# Mutating a nanobody against YwnA

A leucine stands out on a helix crowded with glutamates, a greasy spot on an otherwise largely charged surface. It belongs to our target, YwnA, a putative bacterial helix-turn-helix transcriptional regulator. Every structure and binding outcome here is computed, and none is measured.

Target sequence: MKTNSRFAFAVHILTMLAISDSKRMPSDFIAESAKTNPVIIRRVMLLLEKAGLITSQTGARGGAMLICKPKDITLLDVYNAVENVSIFSLHPNMPNPKCPVGKNIQNLLSDVFIKAELAMKEVLEAATIEQIKLAITKKT

Starting nanobody: QVQLVESGGGLVRTGGSLRLSCAASGSSSSIAIVKWYRQAPGLQREWIATIFRDNTQYYASSVEGRFTGSRENEETVYLYLNNLEPEDTAVYYCEVRLRGSLESYWGQGTQVTVSS

The two are predicted to dock like this:
């Protein structure tokens, strides 16, 4: 699964649950909406449950529902629930300090990576599942 | 209306420490992001730290390892300034954003002065 695919599926899942308003929703129904394998949906749902955003129940009466109000779930909360590494990372080796590139490259890249990550996270924190739900229901 | 109160500035010697605080009042929403800046006279305002709601923290390289953020509660965030040097002398500002918004609220600043 592509790095950003888990996040997009997570937002899709949470938005459907927000629209269902406390009714449990089976993973197969969500998978049909997202046009993907139910196994992928269930894997993302496990991450969301581990993060405390949803609760799920197995069996014939099973399915998932939100634990939190949609207005209290930011896209950054969702991103953190399903992504566990920085988008960018330095290579793991200590560069050669006697090389001008090796001496300086990690600090320069680190500054750029921090700025990019901050910009992305600030935008995600400003958006909520409630805002997405409202935008969708307005269009229908 | 959100009101920010910055405090904890003062005069310290080189190598000293201070604790700045940024407290929000007048809002029922929790602080989502606190950003710290500093500005010496005649210089541009410099970003130095960002602290997210989950306590994830980012620092400018000029202060990394010396400055540490801490979220006290949903209305108050601290910035611990350690091993201060004269070049850290500046007015320190916090910028606050609330959950679900890009709107920023600024404090009036607190002076930090580091003497030799």
């Amino acid at each position: 699964m592509k790095t950003n695919s888990r996040f997009a599926f997570a937002v899709h899942i949470l938005t459907m649950l927000a629209i269902s308003d406390s009714k449990r929703m089976p993973s197969d129904f969500i998978a049909e909406s997202a046009k993907t394998n139910p196994v992928i949906i269930r894997r993302v749902m496990l991450l969301l449950e581990k993060a405390g955003l949803i609760t799920s129940q197995t069996g014939a009466r099973g399915g998932a529902m939100l634990i939190c109000k949609p207005k209290d779930i930011t896209l950054l909360d969702v991103y953190n629930a399903v992504e566990n590494v920085s988008i960018f990372s330095l290579h793991p080796n200590m560069p050669n300090p006697k090389c001008p590139v090796g001496k300086n490259i990690q600090n320069l890249l680190s500054d750029v990576f921090i700025k990019a990550e901050l910009a992305m996270k600030e935008v995600l924190e400003a958006a909520t599942i409630e805002q997405i739900k409202l935008a969708i229901t307005k269009k229908t | 209306q959100v009101q920010l109160v910055e405090s904890g500035g003062g005069l310290v010697r080189t190598g000293g420490s201070l604790r700045l605080s940024c407290a929000a009042s007048g809002s029922s929403s929790s602080i989502a992001i606190v950003k710290w800046y500093r500005q010496a006279p005649g210089l541009q305002r410099e970003w130095i730290a960002t602290i997210f709601r989950d306590n994830t923290q980012y620092y400018a390289s000029s202060v990394e390892g010396r400055f540490t953020g801490s979220r006290e509660n949903e209305e108050t965030v601290y910035l611990y300034l350690n091993n201060l040097e004269p070049e850290d002398t500046a007015v320190y500002y916090c910028e606050v954003r609330l959950r679900g918004s890009l709107e920023s609220y600024w404090g009036q600043g607190t002076q930090v002065t580091v003497s030799s």

Numbering runs sequentially along each chain, without an antibody numbering scheme. The leucine is target L118, and the binder's CDR2 and framework meet it while CDR1 and CDR3 reach nearby acidic residues. All mutations are in the binder. Each mutant is built on, and compared with, the reference: the best design so far.

## T50I+R53F

Q: Is T50I+R53F predicted to outperform the reference in binding?

A: No, it is predicted to underperform badly. In CDR2, T50 rests against target L118, while R53 hydrogen-bonds to target T74 and forms salt bridges with D77 and E125. The mutant cannot be placed reliably. Phenylalanine replaces none of those polar bonds, a plausible cause, although the larger isoleucine may contribute.

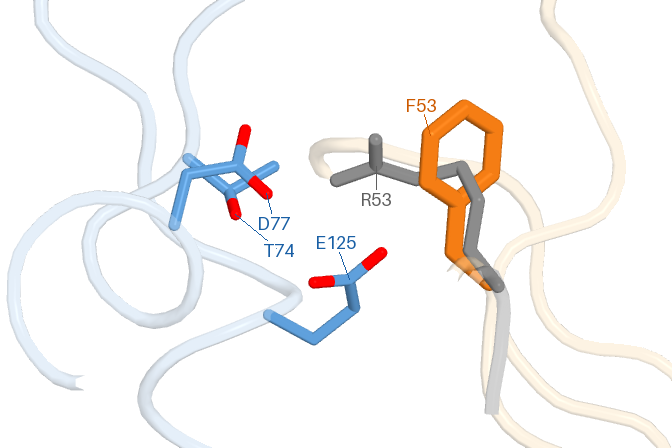
R53F beside target T74, D77 and E125, with the old side chain gray, the new one orange and target residues blue. Only one of the repeated predictions is pictured each time, with dashes for its possible hydrogen bonds; the text follows the consensus of the predictions, so the two can differ.

## R97Y

Q: Is R97Y expected to keep, gain or lose binding?

A: It is expected to lose a great deal. R97 in CDR3 forms a salt bridge with target E122, and with tyrosine no dependable complex emerges. A bulky, neutral ring probably suits this acidic spot poorly.

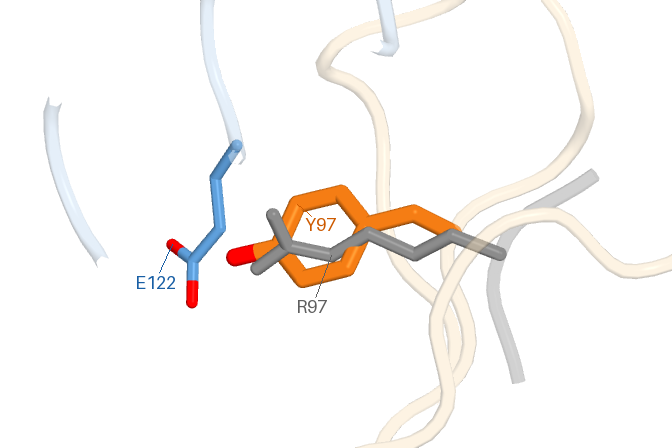
R97Y beside target E122.

## A32G

Q: What does A32G do to complex formation?

A: Complex formation is predicted to be favoured. A32 in CDR1 leans on target E125, which glycine only grazes. Less contact does not itself explain a gain, but removing the methyl group may let the loop settle more comfortably. A32G enters the reference.

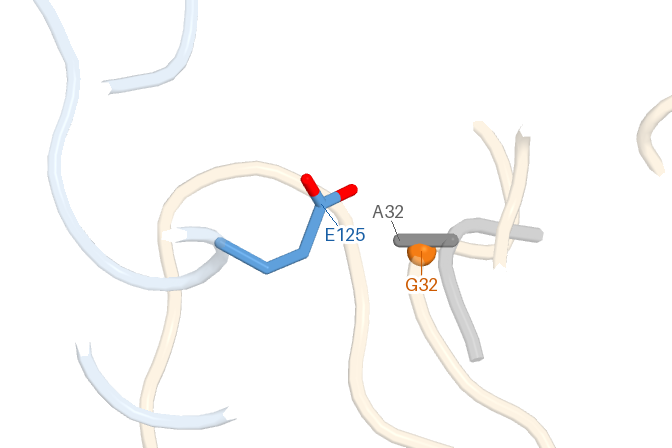
A32G beside target E125.

## G32A+L102A

Q: Does G32A+L102A bind better than the reference in the model?

A: No, predicted performance is on par. Alanine 32 restores contact with target E125, while shortening L102 in CDR3 nearly removes contact with target A126. Binder F52 also loses its contact with target E122, and binder D54 its hydrogen bond to target N80. The mutations may offset each other, and neither is kept.

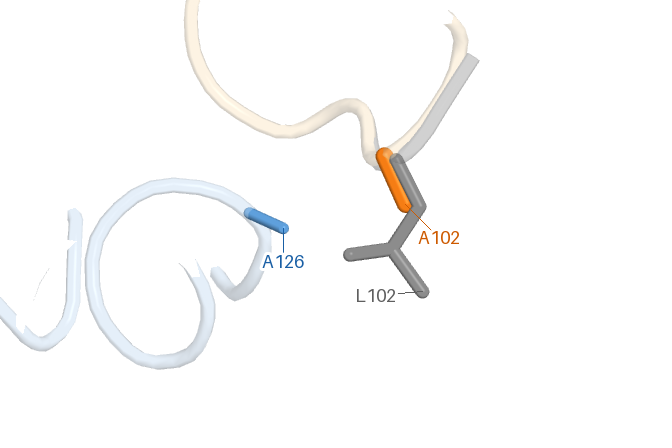
L102A beside target A126.

## T56S

Q: Should we expect T56S to keep, gain or lose binding?

A: It is predicted to keep it. Threonine and serine at this CDR2 position both just brush target K121, so the missing methyl group seems to matter little here. The reference stands.

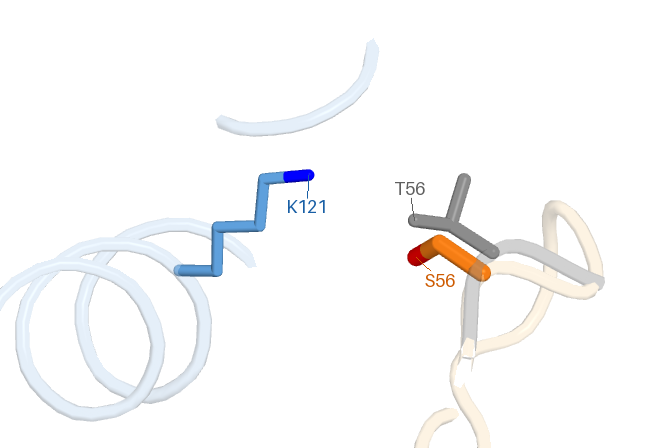
T56S beside target K121.

## F52N+Y58Q

Q: How does F52N+Y58Q affect complex formation?

A: Complex formation is predicted to be strongly disfavoured. In CDR2, F52 lies against target L76, L118, K121 and E122. Y58 covers target I114, E117, L118 and K121, and hydrogen-bonds to E117 and K121. The mutant has no trustworthy docked position. Small amides probably cannot cover this nonpolar patch as rings do, though the two mutations' effects cannot be separated.

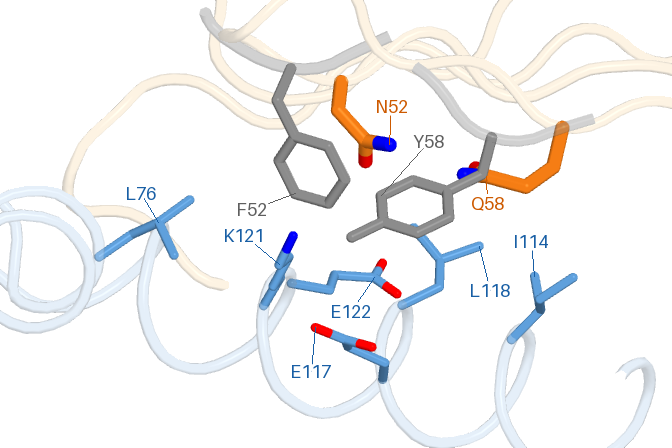
F52N and Y58Q beside target L76, I114, E117, L118, K121 and E122.

## I33N+R97S

Q: Is I33N+R97S predicted to bind better than the reference?

A: No, it is predicted to be on par. I33 in CDR1 contacts target E122 and E125, whereas asparagine hydrogen-bonds to E125 through side chain and backbone. Serine 97 gives up the salt bridge to target E122 and only skims E125.

Elsewhere, binder R53 loses its bonds to target T74, D77 and E125. Binder R99 gains a salt bridge to target D77, and binder S101 a backbone hydrogen bond with target A126. These gains may compensate for the losses. R97 is therefore replaceable in some settings, suggesting that R97Y suffers from more than lost charge. The reference is unchanged.

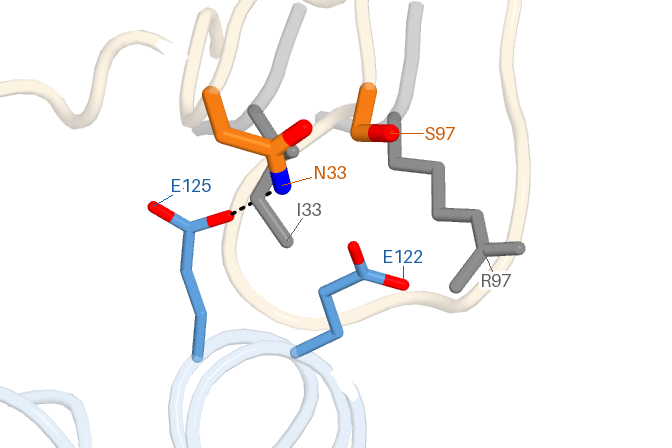
I33N and R97S beside target E122 and E125.

## F52R

Q: Is F52R likely to keep, gain or lose binding?

A: A large loss is predicted. The ring that lies against target L76, L118, K121 and E122 is gone, and the mutant finds no convincing placement. Despite the acidic surroundings, this spot appears to need a nonpolar side chain, which would also fit the F52N+Y58Q result.

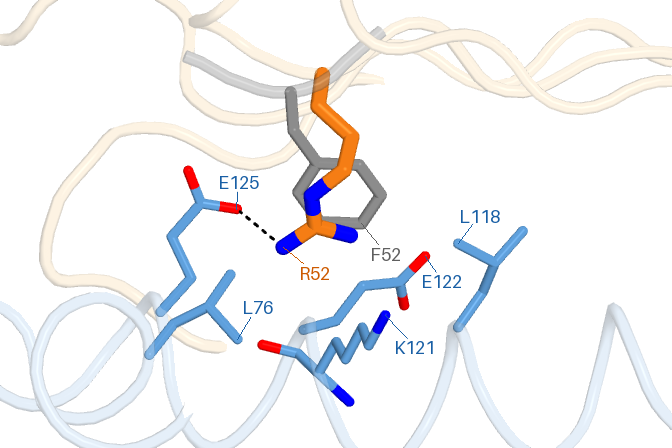
F52R beside target L76, L118, K121, E122 and E125.

## T56S+L102A

Q: What is the outcome of T56S+L102A for complex formation?

A: Complex formation is predicted to be favoured. Serine 56 still brushes target K121, and alanine 102 retains little of the leucine's contact with target A126. T56S alone is neutral, so the gain appears to need L102A, either itself or in combination. The contacts do not reveal why. Both mutations are carried forward.

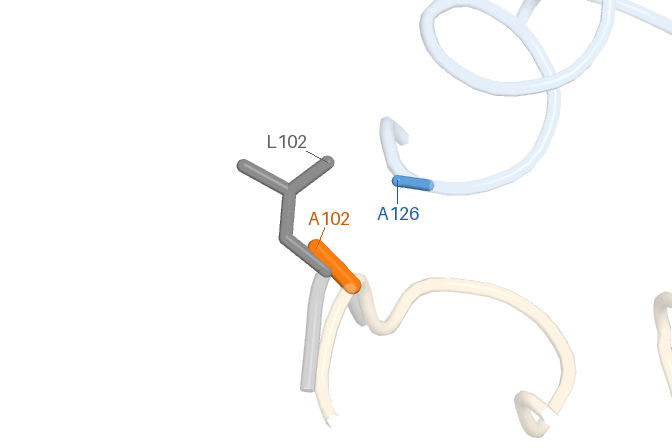
L102A beside target A126.

## I33V+N55G

Q: Does I33V+N55G outperform the reference in predicted binding?

A: Yes, it is predicted to outperform it. Valine 33 keeps the contact with target E125 but drops that with E122, and binder F52 no longer reaches target L76. Position 55 in CDR2 has no lasting target contact before or after. A smaller side chain or a freer turn might ease the fit, but neither mutation can be credited alone. Both join the reference.

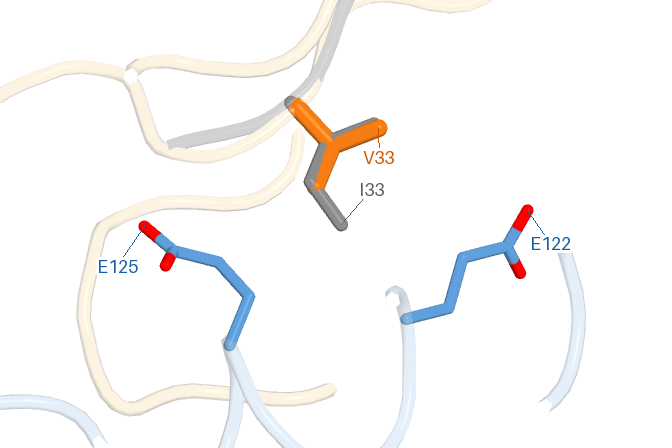
I33V beside target E122 and E125.

## T50P+S56N

Q: Is T50P+S56N expected to keep, gain or lose binding?

A: It is expected to lose heavily. In the reference, T50 meets target L118 and S56 grazes target K121; the mutant yields no reliable complex. Proline lacks a backbone NH and could distort the strand leading into CDR2, although the asparagine may share responsibility.

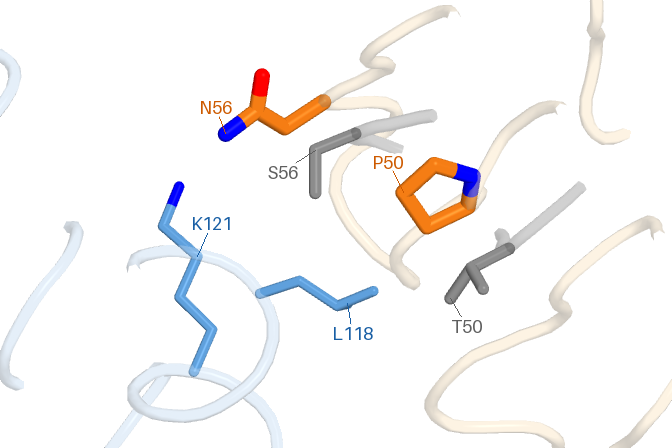
T50P and S56N beside target L118 and K121.

## R99I+G100Q

Q: What does R99I+G100Q mean for complex formation?

A: Complex formation is predicted to be strongly disfavoured. R99 in CDR3 lies against target D72 and T74, gripping D72 through a salt bridge and a hydrogen bond to its backbone. The backbone of G100 hydrogen-bonds to target Q131 and to the backbone of E125. The mutant cannot be docked with confidence. Isoleucine cannot pair with an acid, and glutamine may crowd a close backbone approach; either could be responsible.

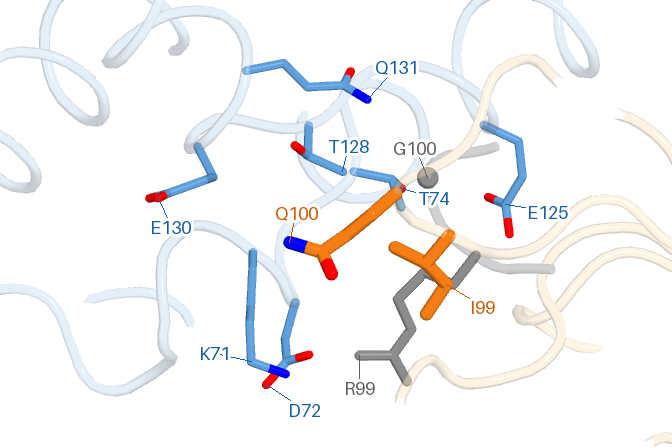
R99I and G100Q beside target K71, D72, T74, E125, T128, E130 and Q131.

## S28D+S29V

Q: Is S28D+S29V predicted to surpass the reference in binding?

A: No, predicted performance is on par. Neither CDR1 position touches the target consistently, before or after mutation, which probably explains the indifference. The pair is not kept.

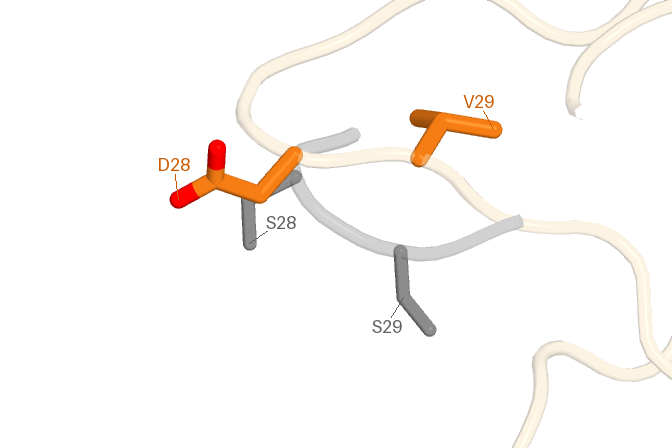
S28D and S29V, with no target residue close enough to draw.

## S28D

Q: Is S28D alone likely to keep, gain or lose binding?

A: It is predicted to keep it. Like serine, the aspartate makes no sustained contact and is presumably too distant for the target's acids to repel it much. The reference stands.

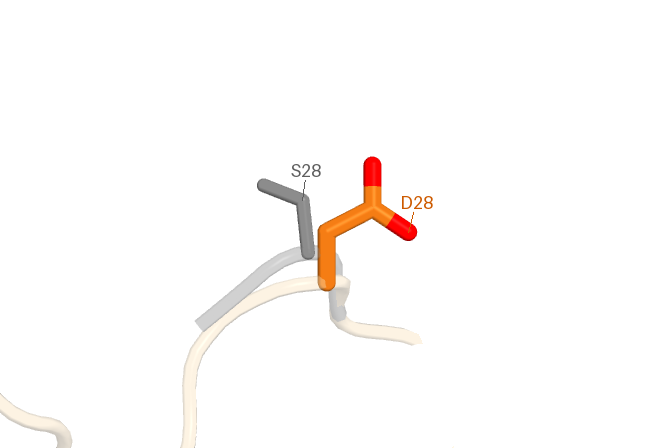
S28D, with no target residue close enough to draw.

## S29V

Q: How does S29V alone affect complex formation?

A: It is predicted to leave complex formation about the same. Valine, like serine, finds no regular partner on the target. The pair's neutrality thus does not seem to hide opposing effects. S29 stays.

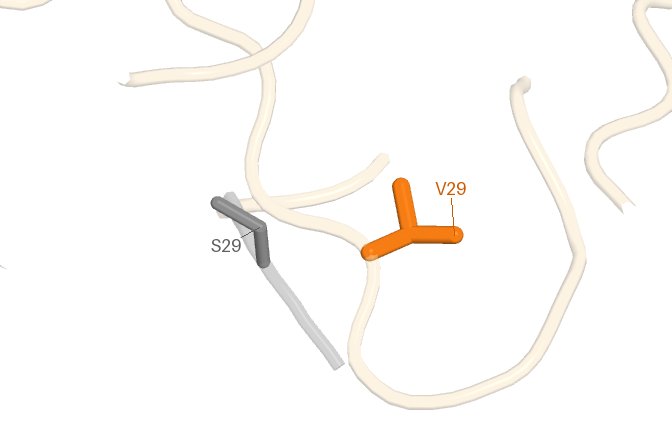
S29V, with no target residue close enough to draw.

## G32A+S56T

Q: Is G32A+S56T predicted to bind better than the reference?

A: No, it is predicted to underperform badly. G32 and S56 only graze target E125 and K121, respectively, yet restoring their methyl groups leaves no credible complex. Such light contacts do not explain so large a drop. The earlier G32A+L102A mutant tolerates both A32 and T56 and differs only in lacking I33V+N55G, so these positions seem to depend on their neighbours. The reference is retained.

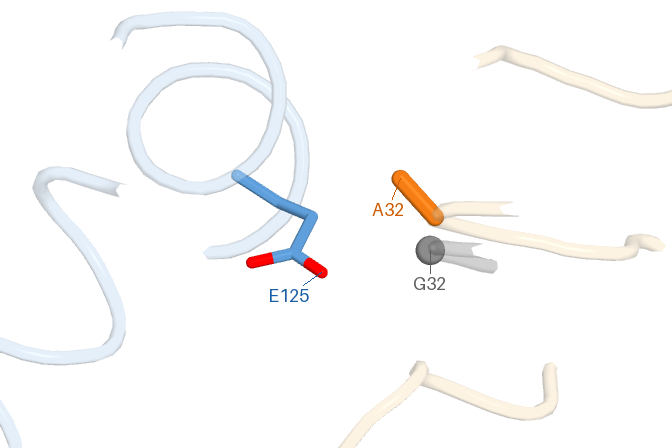
G32A beside target E125.

## The resulting design

The best design is A32G+I33V+N55G+T56S+L102A. It is predicted to bind far better than the starting nanobody, with a confidently modelled interface.

Final sequence: QVQLVESGGGLVRTGGSLRLSCAASGSSSSIGVVKWYRQAPGLQREWIATIFRDGSQYYASSVEGRFTGSRENEETVYLYLNNLEPEDTAVYYCEVRLRGSAESYWGQGTQVTVSS

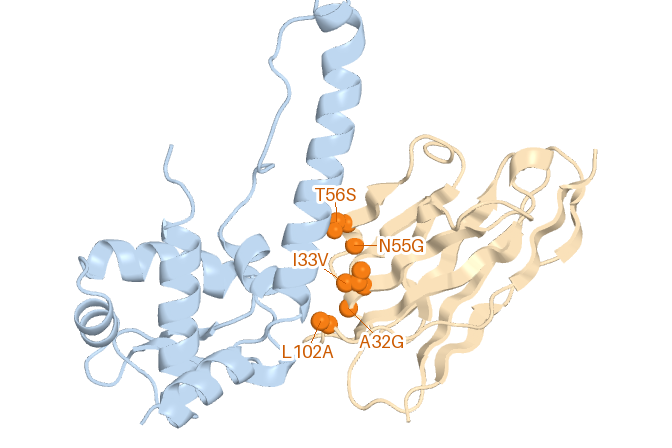
The final complex, with the target pale blue, the binder pale orange and side chains that differ from the start as orange spheres.

## What this target wants

The predictions favour nonpolar cover for target L118 and its surroundings, supplied by binder W47, T50, F52 and Y58. Position 52 appears to want a hydrophobic ring, and tyrosine at 58 adds hydrogen bonds to target E117 and K121.

Around that patch, they favour positive charge facing the target's acids: binder R53 at D77 and E125, K35 and R97 at E122, and R99 at D72. Binder D54 bonds to target N80, and G100 offers its backbone to target E125 and Q131. W47, K35 and D54 are never mutated, so their roles rest on modelled contacts alone.

At the margins, the predictions favour smaller residues in combination: binder G32, V33, G55, S56 and A102. Positions 28 and 29 tolerate the changes tried. Avoid arginine at 52, tyrosine at 97, and restoring A32 and T56 together in the final design. Mutants that replace R53 or R99 with nonpolar residues, Y58 or G100 with glutamine, or T50 with isoleucine or proline are also disfavoured, though each of these changes is seen only alongside a second mutation.